# Mutating a nanobody against a Sporomusa response regulatory domain

The target is a response regulatory domain-containing protein from Sporomusa: MNILLVDDDAGSLLGMKFAIEMMGYTCDDCLSPLEAIEKYFPERHDVAVIDYQMPGLNGFEVLQKMRIKNPALKAIIISGCINIKAETEGQPYILLKKPLGDDFFQALKEIEISSMQAGTTLRENVE

The starting nanobody, numbered sequentially like the target: QVQLVESGGGLVQAGDSLRLACAASGITSSSYIMGWFRQAPGKEREYIARINWAWDLTYYADSVKGRYTISRDNAKNTAYLQMNSLKPEDTANYYCAAEVFYPNGDRADNWDYWGQGTQVTVSS

All structures and binding effects here are computed predictions, not measurements.

## S31->G and T58->P

When you put S31->G and T58->P into the binder, predicted affinity falls. S31, in CDR1, packs against the target's Y93 and hydrogen-bonds to its backbone, while T58, in CDR2, has no stable contact. Glycine gives up the side chain and proline restricts the backbone, but the variant cannot be placed reliably, so the cause is unclear.

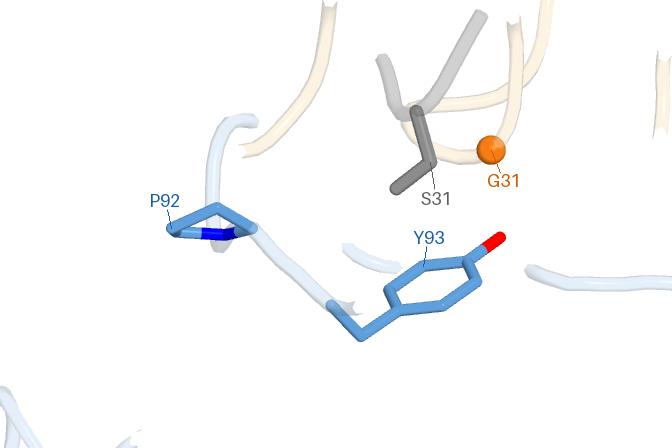
S31->G overlaid on the earlier pose near target P92 and Y93, with the old side chain gray, the new one orange and target residues blue. Only one of the repeated predictions is pictured each time, with dashes for its possible hydrogen bonds; the text counts only contacts that most of the models share.

## F101->L and Y102->R

For F101->L with Y102->R, the computed verdict is a loss. In CDR3, F101 rests on target I82, L95, L96 and K97. Y102 lies against I94, L96 and the D103–E110 stretch of helix, hydrogen-bonding to E110 and pairing backbones with L95. The variant has no dependable pose. Removing both rings probably strips away too much nonpolar packing.

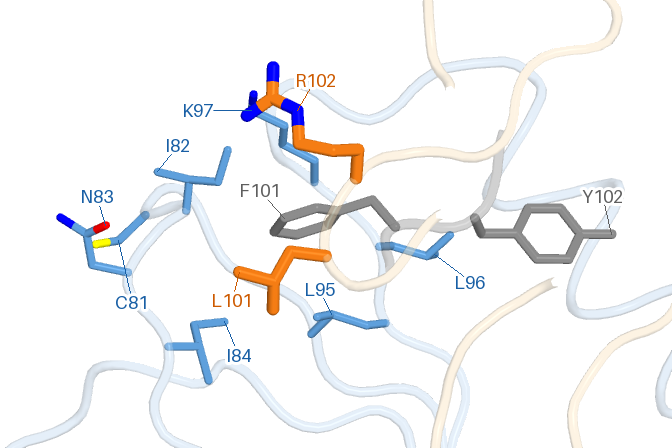
F101->L and Y102->R overlaid on the earlier pose near target I82, L95, L96 and K97.

## S30->D and L57->K

Predicted affinity following S30->D and L57->K turns out lower. S30 only grazes target G90 and Q91, whereas L57 packs against I94, E110 and I111. Lysine might seem a match for E110, but it also brings charge toward the isoleucines. With no convincing pose, either mutation could be responsible.

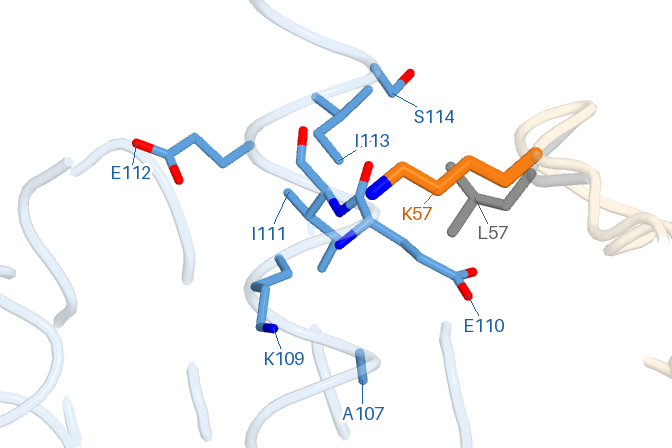
L57->K overlaid on the earlier pose near target E110, I111 and S114.

## S31->G, W55->Y and P103->H

The predicted effect of S31->G, W55->Y and P103->H is positive, and this variant becomes the parent sequence. In CDR2, Y55 keeps tryptophan's packing on target K74, P92, Y93 and I94 and adds a hydrogen bond to the A75 backbone, suggesting a site suited to a ring with a polar tip. H103, like the proline, only brushes the target's D103.

G31 loses its hydrogen bond to target Y93, and L57 leaves I94. However, binder S29 now bonds to Y93, S30 to the Q91 backbone and Y102 to the A107 backbone. No single mutation can take the credit.

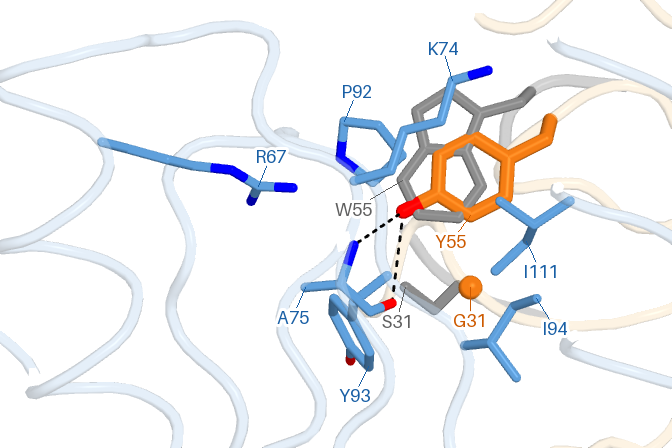
W55->Y and S31->G with target K74, A75, P92, Y93 and I94.

## L57->Q and F101->Y

With L57->Q and F101->Y in the binder, predicted affinity holds, so the parent sequence stays. Q57 keeps target E110 and reaches I113. Y101 trades packing on I82 for hydrogen bonds to the C81 and I82 backbones, and binder N52 gains one to E110. The new bonds may only repay the cost of taking polar groups out of water.

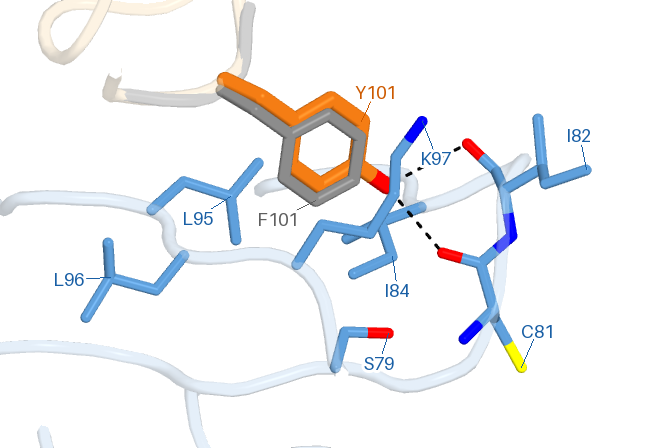
F101->Y with target C81, I82, L95, L96 and K97.

## V100->M

For V100->M alone, the computed verdict is neutral, and the parent sequence is unchanged. The longer side chain turns a glancing contact with target L95 into real packing, apparently too little to matter.

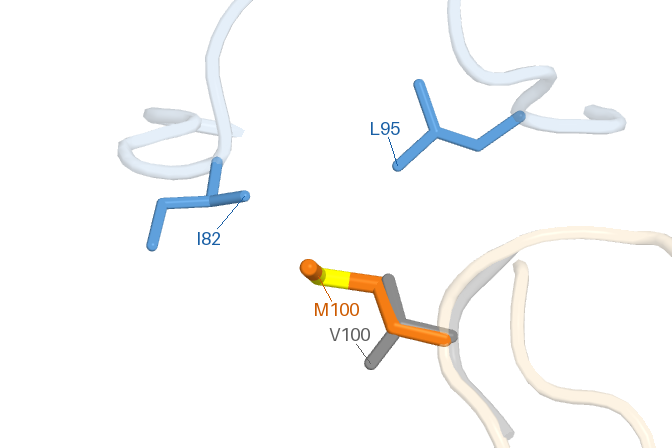
V100->M with target I82 and L95.

## T58->P and V100->M

Predicted affinity following T58->P and V100->M turns out higher, and both enter the parent sequence. P58 loses threonine's faint contact with target N125, and M100 only skims L95. Binder L57 gains packing on I113, while Y102 loses its bond to A107.

Since V100->M alone is neutral, proline probably matters, perhaps by stiffening CDR2. Both mutations from the first variant are now in the parent sequence, so their effects evidently depend on context.

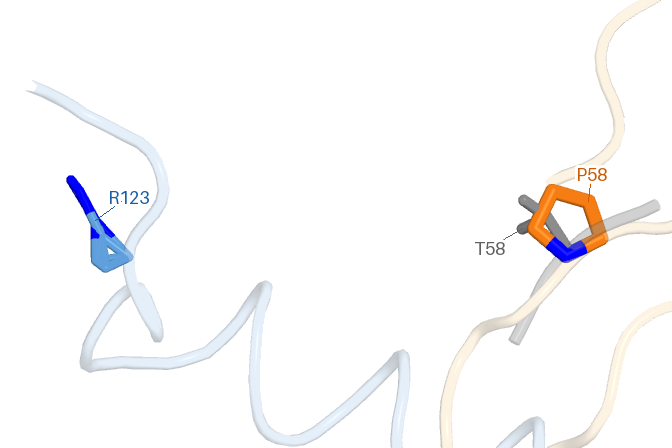
T58->P near target R123.

## S29->D and H103->S

The predicted effect of S29->D and H103->S is negative. D29 gives up serine's hydrogen bond to target Y93 and rests on A86, while position 103 still hardly meets the target. Aspartate may be unwelcome near the target's acidic E87 and E89, though losing histidine could also contribute.

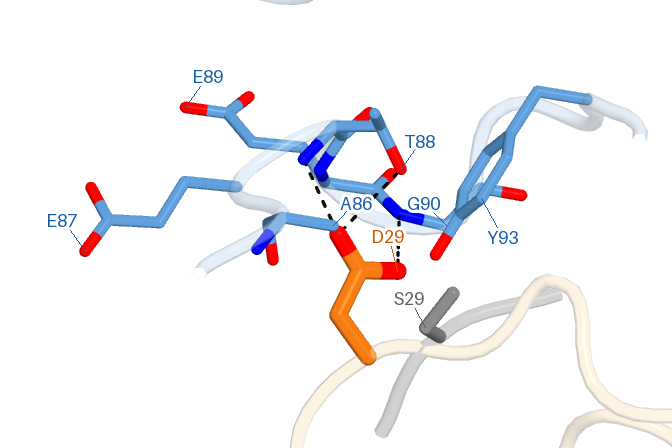
S29->D with target A86, E87, E89 and Y93.

## T28->Q and L57->I

Put T28->Q and L57->I into the binder, and predicted affinity rises, giving a new parent sequence. Q28 lightly touches target A86, where threonine had no lasting contact. I57 keeps leucine's packing on E110 and I113 and adds S114. Its branching may fit this helix face better, although the mutations are not tested separately.

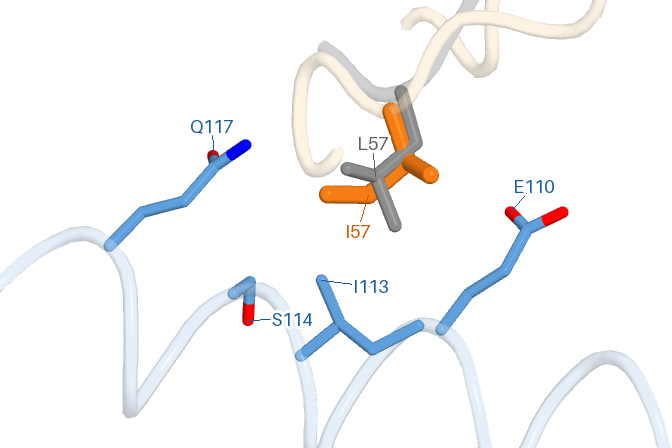
L57->I with target E110, I113 and S114.

## D56->G

For D56->G, the computed verdict is a gain, and it joins the parent sequence. Neither residue makes a stable target contact, but the neighbors shift. Binder Y55 gains target S114, and I57 and P58 both gain L122, while N52 leaves I94 and I57 leaves I113. Glycine plausibly lets CDR2 settle into a better shape, and shedding a negative charge may help near an acidic target.

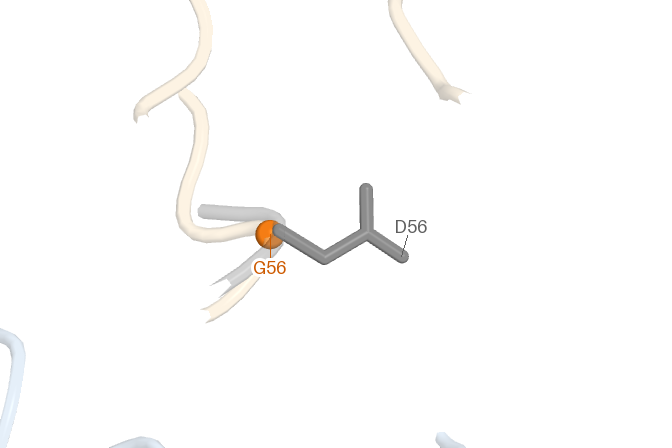
D56->G, with no target residue close enough to be drawn.

## S30->G and Y55->E

Predicted affinity following S30->G and Y55->E turns out far lower. In the parent sequence, S30 packs on target G90 and bonds to the Q91 backbone, and Y55 sits among K74, P92, Y93, I94, I111 and S114. The variant has no reliable pose. Even with K74 nearby, glutamate is probably a poor substitute for a ring in such nonpolar surroundings.

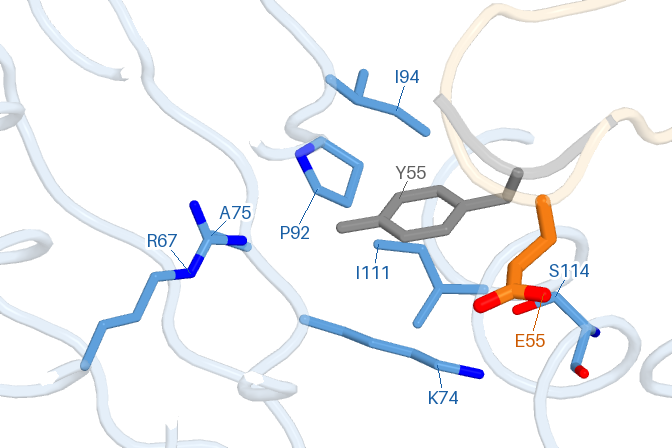
Y55->E overlaid on the earlier pose near target K74, P92, I94 and I111.

## Y59->T and N104->H

The predicted effect of Y59->T and N104->H is negative. H104 preserves asparagine's hydrogen bonds to target D103 and its packing on Q106. T59, however, loses N125 and only grazes E110, and binder I57, P58 and Y60 all let go of L122. This suggests that the large ring at 59 helps hold the target's C-terminal tail.

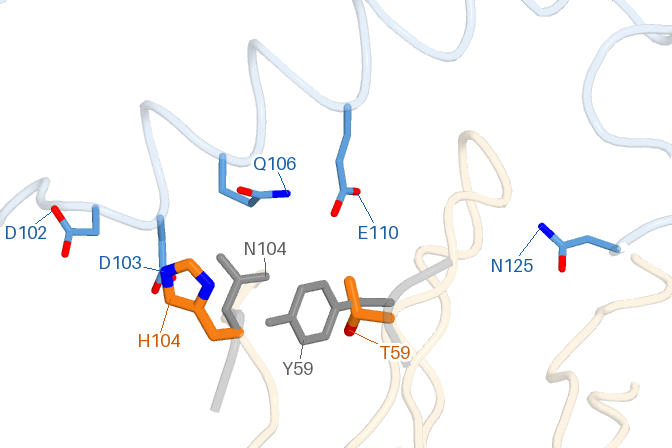
Y59->T and N104->H with target D103, Q106, E110 and N125.

## G31->L and I57->V

When the binder takes G31->L and I57->V, predicted affinity falls. The shorter V57 keeps target E110 and S114 but misses L122. L31 loses glycine's light contact with Y93 and L95, and binder S29 and S30 lose their hold on G90, Q91 and Y93, possibly because leucine displaces CDR1. Binder N52 regains I94 and Y55 bonds to the P92 backbone, apparently without compensating.

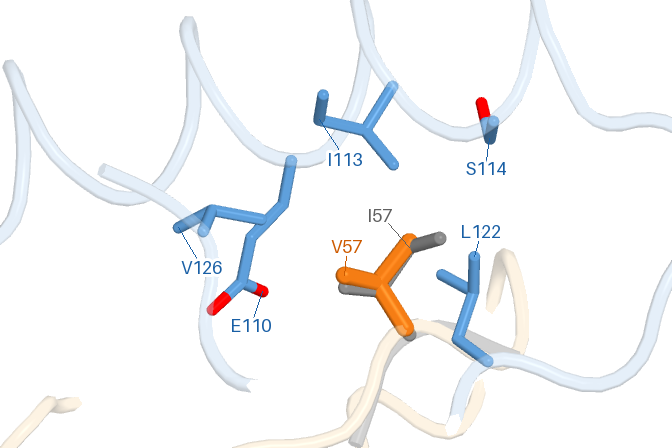
I57->V with target E110, S114 and L122.

## Y55->A, P58->A and Y59->N

For Y55->A, P58->A and Y59->N, the computed verdict is a heavy loss. A55 retains only a trace of tyrosine's contacts, brushing target Y93 and S114. A58 loses L122 and N59 loses N125. Binder S30 also releases G90 and Q91, and N52 loses its bond to E110. Smaller side chains seem unable to cover this surface.

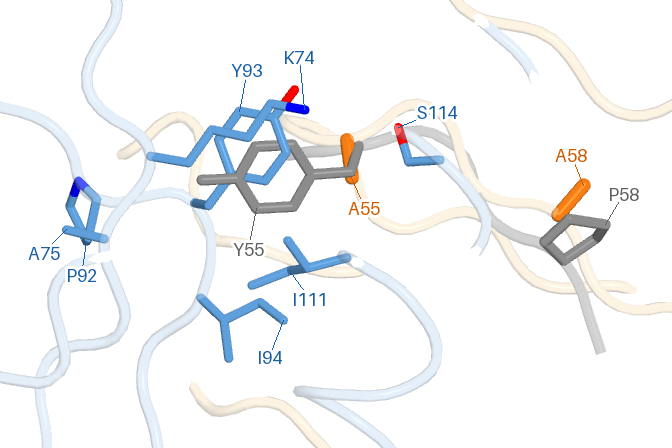
Y55->A and P58->A with target K74, P92, Y93, I94 and S114.

## Y55->F and F101->Y

Predicted affinity following Y55->F and F101->Y turns out lower. In effect, a hydroxyl moves between rings. F55 loses the hydrogen bond to the target's A75 backbone and the packing on P92 and Y93. Y101 bonds to the C81 backbone but gives up I82. The hydroxyl looks more useful at 55, though neither change is isolated.

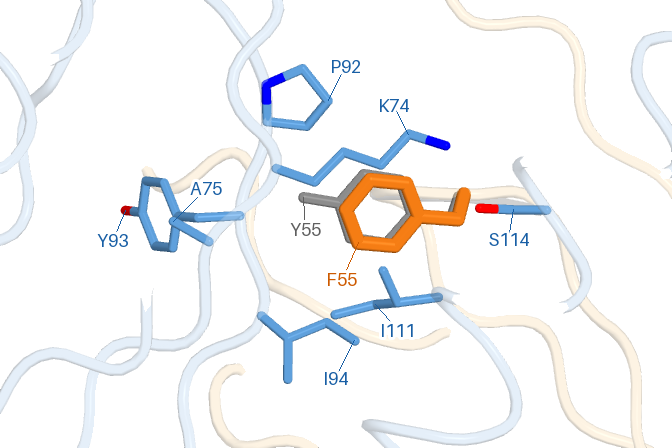
Y55->F with target K74, A75, P92, Y93 and I94.

## F101->Y and H103->T

The predicted effect of F101->Y and H103->T is strongly negative. Y101 again swaps packing on target I82 for a bond to C81, and T103 stays at the fringe of target D103. Binder Y102 regains its bond to A107, while S30 loses G90 and Y60 loses L122. These shifts do not readily explain so large a drop, though both variants replacing H103 fare worse.

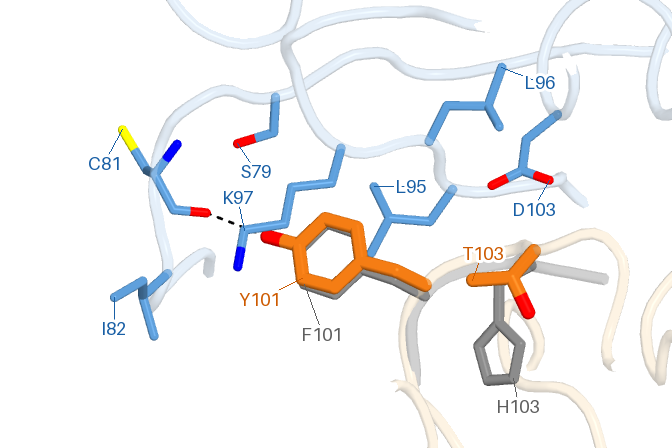
F101->Y and H103->T with target C81, I82, L95 and D103.

## G31->N and P58->T

With G31->N and P58->T in the binder, predicted affinity falls sharply. N31 improves on glycine's faint contact, packing on target P92 and Y93 and bonding to the Y93 backbone. Yet binder S29 and S30 lose their contacts with G90, Q91 and Y93, as they do with leucine at 31, and T58 loses L122. A side chain at 31 may gain contacts at its neighbors' expense.

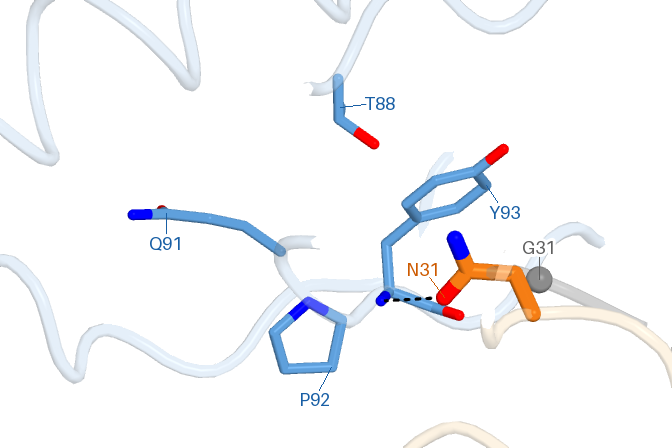
G31->N with target Q91, P92 and Y93.

## S29->G and N104->T

For S29->G with N104->T, the computed verdict is a gain, and both are kept. T104 retains the hydrogen bonds to target D103 and the packing on Q106, and adds packing on D103. G29 loses its bond to Y93, so that bond appears dispensable. Binder S30 leaves G90 but bonds to the Y93 backbone, and Y55 bonds to the P92 backbone. Either a more flexible CDR1 or threonine's snugger fit could explain the gain.

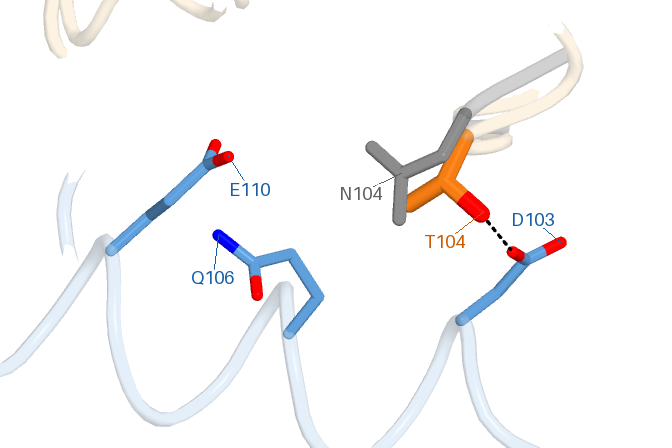
N104->T with target D103, Q106 and E110.

## What the predictions favor

This last variant is the best overall, with a confidently modelled interface and far better predicted binding than the start. It carries T28->Q, S29->G, S31->G, W55->Y, D56->G, L57->I, T58->P, V100->M, P103->H and N104->T.

The final sequence: QVQLVESGGGLVQAGDSLRLACAASGIQGSGYIMGWFRQAPGKEREYIARINWAYGIPYYADSVKGRYTISRDNAKNTAYLQMNSLKPEDTANYYCAAEMFYHTGDRADNWDYWGQGTQVTVSS

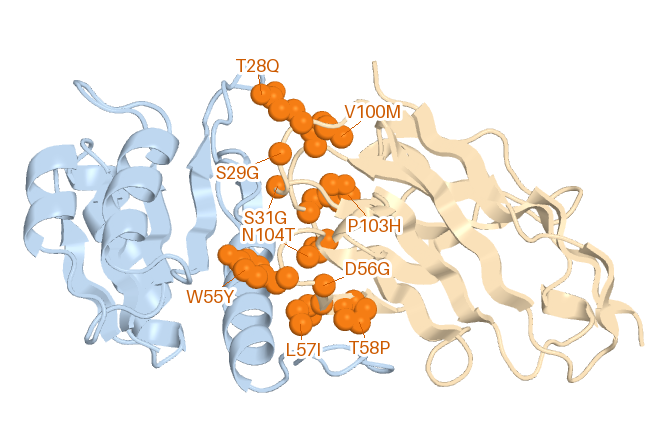
The final complex, with the target pale blue, the binder pale orange and side chains that differ from the start as orange spheres.

The predictions favor aromatic residues across the target's I94–K97 strand and its surroundings. Binder Y55 combines packing with hydrogen bonds to the A75 and P92 backbones, F101 covers I82 and L95–K97, and Y102 bridges the strand and the neighboring helix. Target E110 takes a salt bridge from binder R50 and hydrogen bonds from N52 and Y102, while target D103 suits a small polar partner such as T104.

Toward the target's tail, the favored binder residues are I57 and P58 against L122 and Y59 against N125, with framework Y60 and G66 adding backbone hydrogen bonds. Glycine is favored at binder position 56, and glycines at 29 and 31 flank S30 as it bonds to the target's Q91 and Y93 backbones.

Most mutations come in groups, so the cautions are tentative. The predictions argue against shrinking the binder's rings at 55, 59, 101 and 102, adding charge at 29, 30, 55 or 57, putting bulk at 31 and replacing H103. An extra hydroxyl at 101 brings new hydrogen bonds, but no variant carrying it improves predicted affinity.